The starting design is a 114-residue nanobody against a cupin domain-containing protein from Bacilli, and it sits across several of the target's strands and neighboring loops. All structures here are models, and the effects on binding are computed estimates that have not been checked by experiment.

Target sequence: MDAKEYIERLNLALHPEGGYFKEVYQAKDEYELAEGKRKYFTSIYFLLTPETKSHLHRLNHDEVWYYHDGASLKIHCLYPDGHYQLVKLGKNLVNGEQLSFVVPAGVIFGSELAEGKFALVETVK

Starting nanobody: QVQLQESGGGLVQAGGSLRLSCAASGSISSSDPMGWYRQAPGKQREFVAISLLDVTRNAGSVKGRFTISRDNAKNTVYLQMNSLEPEDTAVYYCNVREDDDEYWGQGTQVTVSA

Predicted complex (target, then binder):
Amino acid sequence: MDAKEYIERLNLALHPEGGYFKEVYQAKDEYELAEGKRKYFTSIYFLLTPETKSHLHRLNHDEVWYYHDGASLKIHCLYPDGHYQLVKLGKNLVNGEQLSFVVPAGVIFGSELAEGKFALVETVK
Amino acid sequence: QVQLQESGGGLVQAGGSLRLSCAASGSISSSDPMGWYRQAPGKQREFVAISLLDVTRNAGSVKGRFTISRDNAKNTVYLQMNSLEPEDTAVYYCNVREDDDEYWGQGTQVTVSA
Repeated sequence: MDAKEYIERLNLALHPEGGYFKEVYQAKDEYELAEGKRKYFTSIYFLLTPETKSHLHRLNHDEVWYYHDGASLKIHCLYPDGHYQLVKLGKNLVNGEQLSFVVPAGVIFGSELAEGKFALVETVK
Repeated sequence: QVQLQESGGGLVQAGGSLRLSCAASGSISSSDPMGWYRQAPGKQREFVAISLLDVTRNAGSVKGRFTISRDNAKNTVYLQMNSLEPEDTAVYYCNVREDDDEYWGQGTQVTVSA
């Protein structure tokens, strides 16, 4: 299945920060934090293409990335102390690719294709 | 294979300014982080600043005084150093990370006199 088929069959929309996405599920239950109420989780499909520019951003909570299909991708992580970590998501476990990765709260991060035509992931936060 | 060449170091009075440059040979993408580190005599090499895509970060000790910038067309990263203090005296090294590979320049000496 190629990128175009995924976009059509999953009804992915163009993401304002690049790539294609769809909210898969938003939990109905909430819990209390110092900063207010928060849903237990939200799950999103995200599809990267070569035209998807890496866009760095930071979240107030952890975000888990799960690899689904396509080419491998890179997640660039810039920690508050200046530490840099490169994470590769994909199926080639022998080459150090991972099927999932947790981006910790407060880390500046962005993603891009390592190669190929697309990568499909699901993010949960 | 990436080779790095730093330049722009020298002797400067406290309160003065210097601009360091680091040119990279080979193919470097804007998603390959480039940064500056420094090492004073008898101390460990420490982080100064890093540029990745359109984001930069500075060490707390140089925040507001040093500015990293990058010209991707020239594969060059710069460090503008203002309000220099004697404690900034060190050899300054350029660093690039390309995938799993890490590259260092030979360093350029910065000496700040009182």

Numbering runs sequentially along each chain, with no antibody scheme. In the nanobody's CDR2, Ile50, Leu52, Leu53 and Val55 cover a largely hydrophobic patch around target Leu56, Leu78 and Ile108, while Arg57 lies near target Arg58. In CDR1, Ser31 hydrogen bonds to target Glu112 and Pro33 rests on target Tyr84. In CDR3, Arg97 meets the same tyrosine, and Asp99 and Asp100 form salt bridges with target Lys74 and Lys88, respectively. Framework Phe47 touches target Gly82. Each mutant is made from and compared with the baseline, the best design so far.

Q: What happens with Ser31 to Asp, Arg57 to Lys and Asp99 to Leu?

A: The mutant ranks far lower and is dropped. It has no reliable pose, so its contacts are unknown. Asp31 may repel target Glu112, and Leu99 cannot keep the salt bridge to target Lys74, but neither effect is separated from the change at position 57.

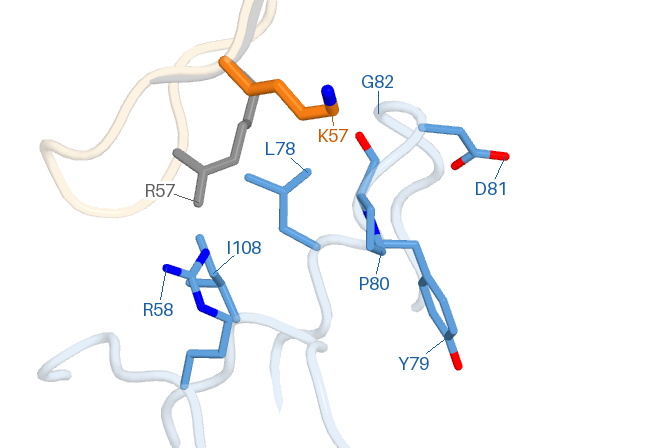
Arg57 to Lys is overlaid on the earlier pose near target Arg58, Leu78 and Ile108, with the old side chain gray, the new one orange and target residues blue. Throughout, dashed lines are the polar contacts of just the one model drawn; the description keeps to bonds found in a majority of the models.

Q: How does the design fare with Ile50 to Thr, Val55 to Pro and Asp100 to Glu?

A: It is predicted to bind far worse, and cannot be placed with confidence. Threonine offers target Leu78 less hydrophobic surface, and proline may distort CDR2. Glutamate keeps the charge that pairs with target Lys88, though with a longer reach.

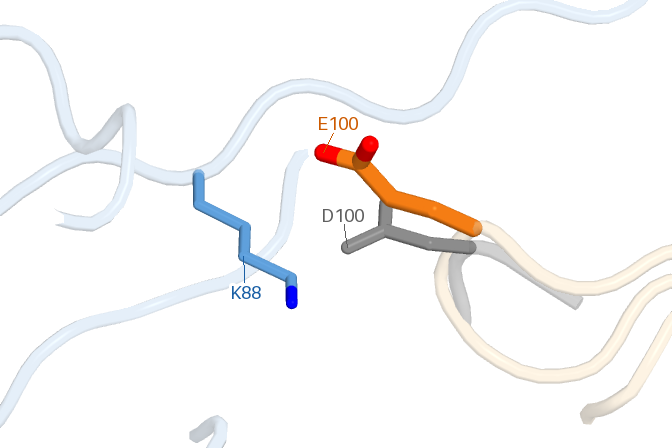
Asp100 to Glu is overlaid on the earlier pose beside target Lys88.

Q: What about Pro33 to Ala with Leu53 to Phe?

A: The pair is predicted to be neutral and is not kept. Alanine retains proline's contact with target Tyr84. Phe53 stays against target Leu56 and trades Ser54 for His76, which suggests there is room for an aromatic ring.

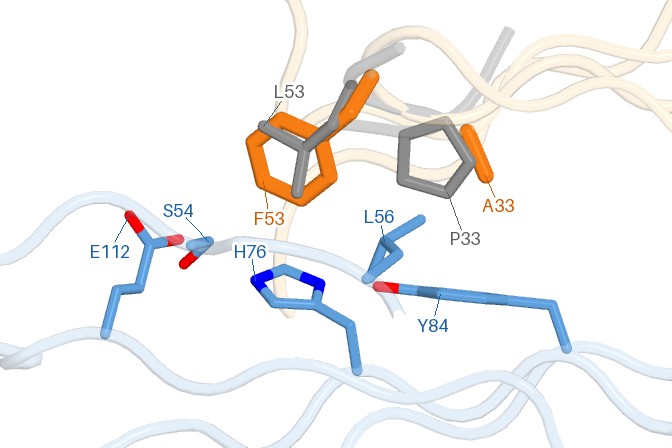
Leu53 to Phe and Pro33 to Ala appear with target Ser54, Leu56, His76 and Tyr84.

Q: What follows from Pro33 to Ile and Arg97 to Leu?

A: Together they are predicted to diminish binding sharply. Both original residues lie against target Tyr84, and the mutant has no dependable pose. Branched isoleucine may crowd that ring, although the loss of arginine could also matter.

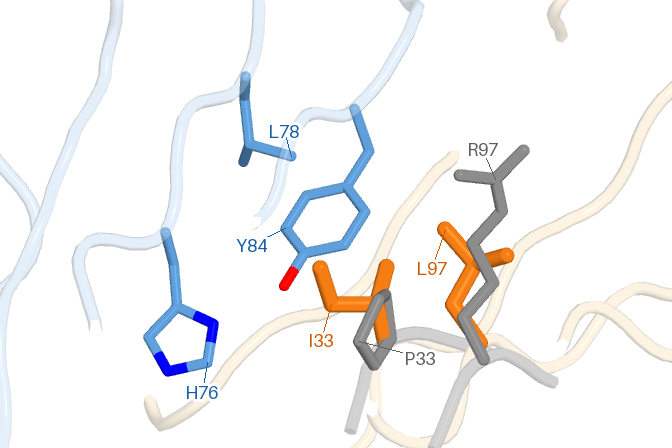
Pro33 to Ile and Arg97 to Leu are drawn with target His76, Leu78 and Tyr84.

Q: What does Leu52 to Asn do alone?

A: It is predicted to be strongly deleterious, leaving the nanobody's placement uncertain. Leu52 nestles against target Leu56 and Tyr84. Asparagine is similar in size but polar, so this position probably depends on hydrophobic packing.

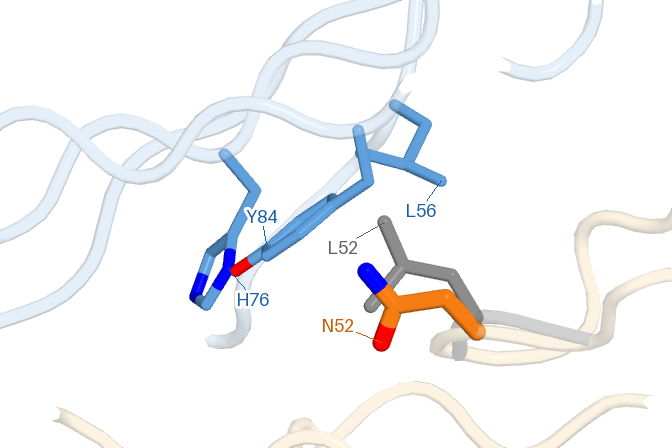
Leu52 to Asn is overlaid on the earlier pose among target Leu56, His76 and Tyr84.

Q: How do Ser31 to His, Leu53 to Phe and Arg97 to His fare together?

A: The mutant ranks higher and becomes the baseline. His31 keeps the hydrogen bond to target Glu112 and also presses against it, Phe53 adds target His76 to its Ser54 and Leu56 contacts, and His97 stays on target Tyr84. Nearby, Leu52 exchanges target Tyr84 for His76, and Val55 loses target Ile108. Fuller packing by the rings may explain the gain, but no single mutation can be credited.

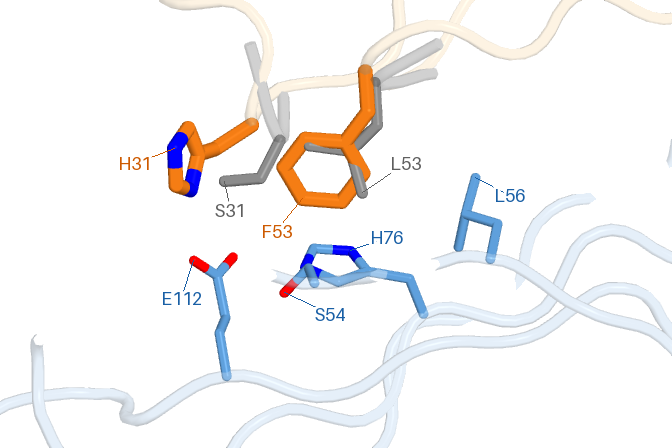
Leu53 to Phe and Ser31 to His are shown with target Ser54, Leu56, His76 and Glu112.

Q: What is the effect of Pro33 to Glu, Arg57 to Lys and Asp100 to Tyr?

A: This mutant ranks far lower, with no trustworthy pose. In the baseline, Arg57 hydrogen bonds to the backbone of target Leu78 and Tyr79, which lysine may not reproduce. Placing a charge beside target Tyr84, or a bulky ring beside target Lys88, could also be costly.

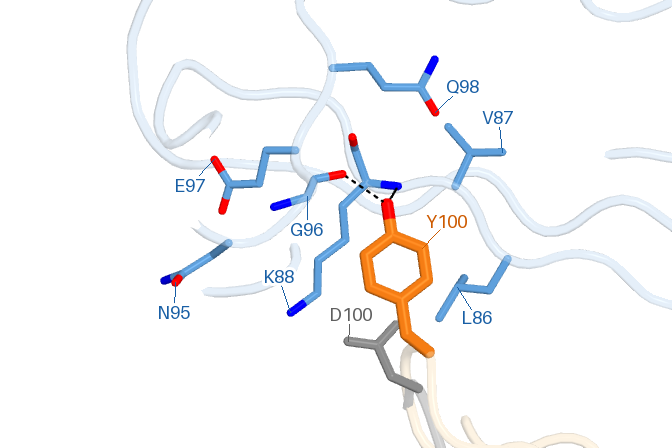
Asp100 to Tyr appears near target Leu86, Lys88 and Asn95.

Q: What comes of Phe53 to Arg with Arg57 to Gly?

A: Binding is predicted to be far worse, and the new contacts cannot be read reliably. Arg53 would bring a charge to the spot where phenylalanine covers target Leu56 and His76. Glycine removes the side chain that reaches target Ile108 and may loosen CDR2.

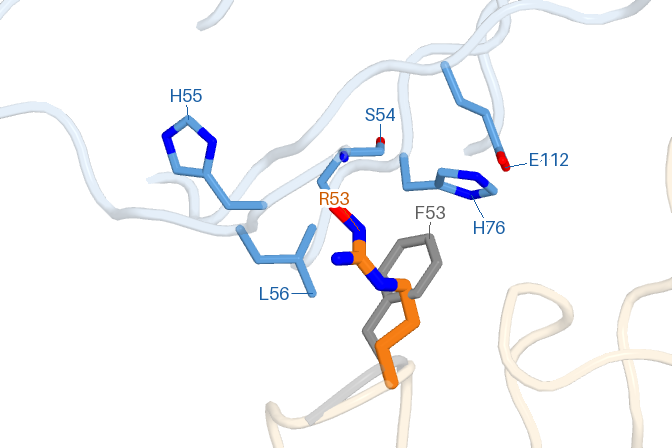
Phe53 to Arg is drawn with target Ser54, Leu56 and His76.

Q: How does Pro33 to Ala behave by itself?

A: It ranks about the same, so the baseline stands. Either residue touches target Tyr84, suggesting that a compact side chain is enough and proline's ring is dispensable.

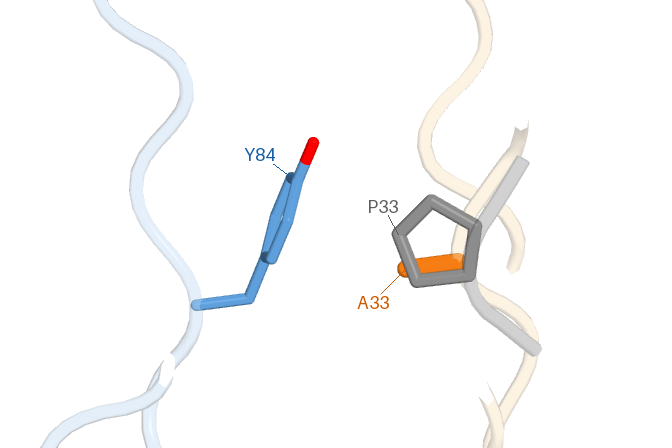
Pro33 to Ala is shown beside target Tyr84.

Q: What happens with Pro33 to Gly and Leu52 to Lys?

A: The pair is predicted to be highly deleterious, and no convincing pose emerges. Leu52 sits among target Leu56, His76 and Leu78, where a charge would probably be poorly solvated, in keeping with the asparagine result. Glycine also leaves no side chain to meet target Tyr84.

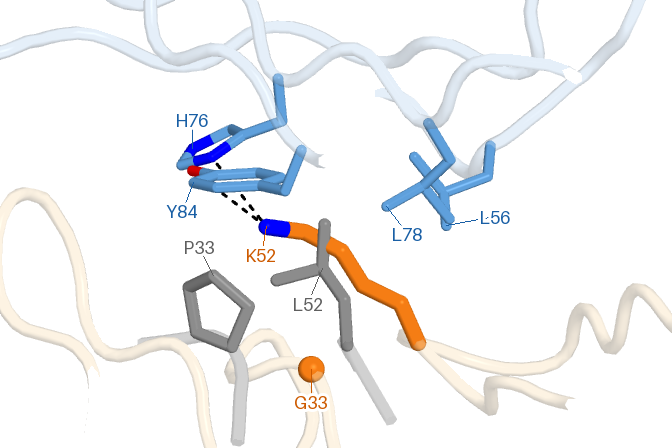
Leu52 to Lys and Pro33 to Gly appear with target Leu56, His76, Leu78 and Tyr84.

Q: What about Pro33 to Ala with Asp100 to Thr?

A: This combination is predicted to boost binding, and both mutations enter the baseline. Ala33 still meets target Tyr84, while Thr100 rests against target Lys88 in place of the salt bridge. Because Ala33 alone is neutral, threonine probably makes the difference. In the new baseline Asp99 pairs with that lysine, which may make a second acid unnecessary.

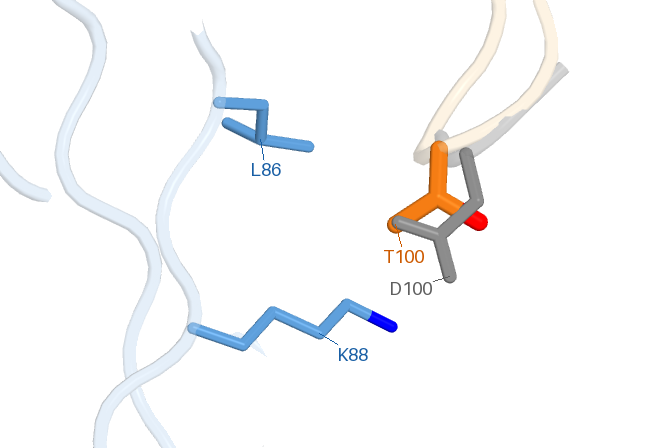
Asp100 to Thr is drawn beside target Leu86 and Lys88.

Q: What follows from Asp99 to Trp and Thr100 to Met?

A: The mutant ranks far lower. Trp99 lies against target Lys74, Lys88 and Ala114 but gives up the salt bridge to Lys88. Met100 leaves that lysine and only grazes target Leu86. The added bulk apparently fails to make up for the lost charge pairing.

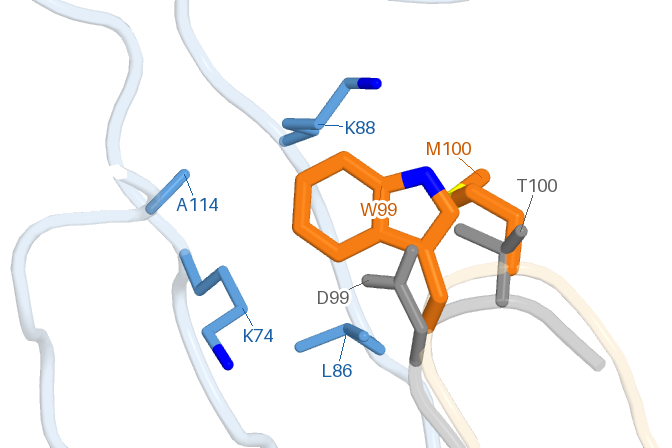
Asp99 to Trp and Thr100 to Met are shown with target Lys74, Leu86, Lys88 and Ala114.

Q: How do Phe53 to Asp and Thr100 to Tyr fare?

A: They are predicted to diminish binding greatly, and the complex cannot be modeled with confidence. Aspartate replaces the ring covering target Leu56 and His76 with a small charged group, probably a poor match. Tyrosine may also be too large for threonine's place by target Lys88.

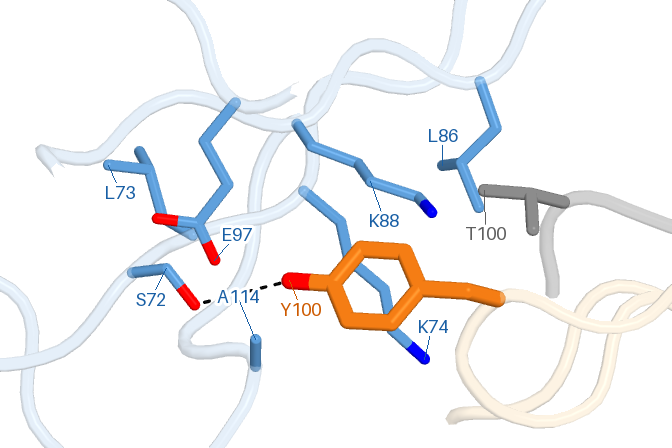
Thr100 to Tyr appears near target Lys74, Leu86, Lys88 and Glu97.

Q: What is the effect of Val55 to Gly, Asp99 to Leu and Thr100 to Arg?

A: The mutant is predicted to bind worse. Gly55 hardly reaches target Leu56, Leu99 touches target Lys88 without a salt bridge, and Arg100 leaves that lysine to hydrogen bond with the backbone of target Asn95. Phe53 gains target Gly110, Ser111 and Glu112, while Leu52 loses target His76. The lost packing and charge pairing seem to outweigh the additions.

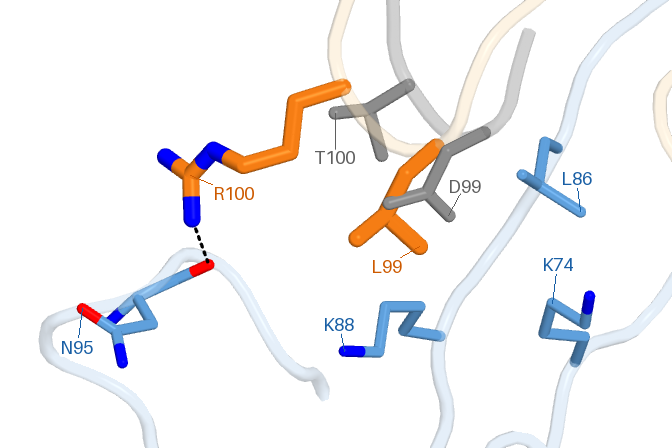
Asp99 to Leu and Thr100 to Arg are drawn with target Lys74, Leu86, Lys88 and Asn95.

Q: What comes of His97 to Ile with Asp99 to Phe?

A: This mutant ranks far lower. Ile97 keeps the contact with target Tyr84, whereas Phe99 swaps the salt bridge to target Lys88 for packing against Lys74 and Leu86. Losing the acid is again a plausible cause, though it is not isolated.

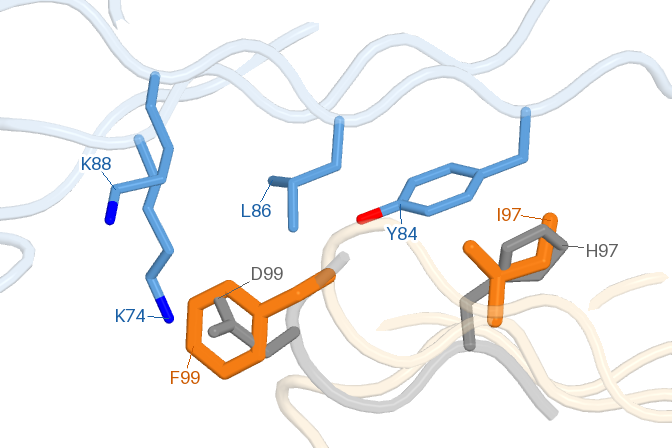
Asp99 to Phe and His97 to Ile appear with target Lys74, Tyr84, Leu86 and Lys88.

Q: What does Arg57 to Met do alone?

A: It is predicted to be beneficial and is kept. Arg57 hydrogen bonds to the backbone of target Leu78 and Tyr79 and leans on Pro80 and Ile108. Met57 merely brushes target Tyr79, Pro80, Gly82 and Ile108, so these contacts do not explain the gain. One possibility is that a long, neutral side chain avoids burying a charge or repelling target Arg58.

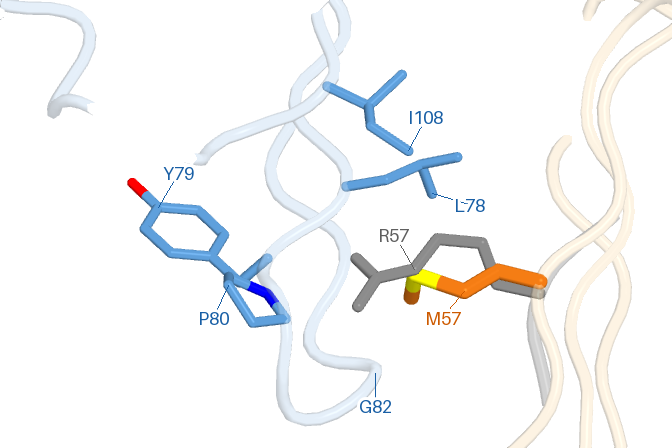
Arg57 to Met is shown with target Leu78, Tyr79, Pro80, Gly82 and Ile108.

This mutant is the best design overall. It ranks far higher than the start, although its predicted interface is only moderately confident. It carries Ser31 to His, Pro33 to Ala, Leu53 to Phe, Arg57 to Met, Arg97 to His and Asp100 to Thr.

Final nanobody: QVQLQESGGGLVQAGGSLRLSCAASGSISSHDAMGWYRQAPGKQREFVAISLFDVTMNAGSVKGRFTISRDNAKNTVYLQMNSLEPEDTAVYYCNVHEDTDEYWGQGTQVTVSA

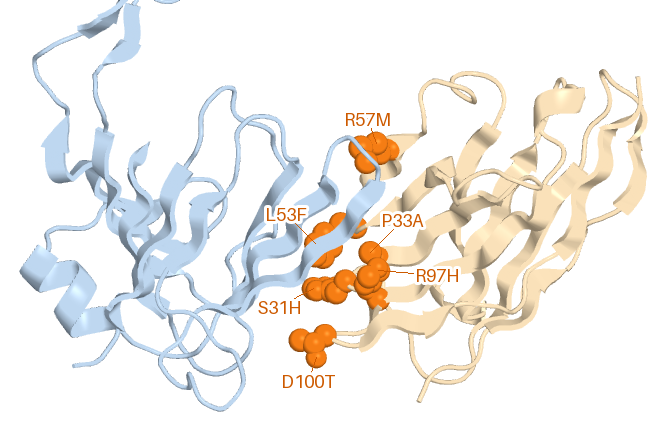
The whole final complex shows the target in pale blue and the nanobody in pale orange, with side chains that differ from the start as orange spheres.

The predictions favor a hydrophobic CDR2, with Ile50, Leu52, Phe53 and Val55 covering the patch around target Leu56, His76 and Leu78, and neutral methionine rather than arginine at position 57. Beside this core, they favor a compact alanine or proline at 33 against target Tyr84. His97 on that tyrosine and His31 bonded to target Glu112 are supported only as a set with Phe53. Framework Tyr37 and Phe47 meet the target loop at Gly82. In CDR3, the preferred arrangement is an acid at 99, pairing with target Lys74 and Lys88, next to a small, neutral threonine at 100.

The clearest thing to avoid is a polar side chain at 52. The predictions also disfavor charge at 53, glycine or larger residues at 33, hydrophobic replacements for Asp99 and large residues at 100, though those lessons come from mutants with several changes at once.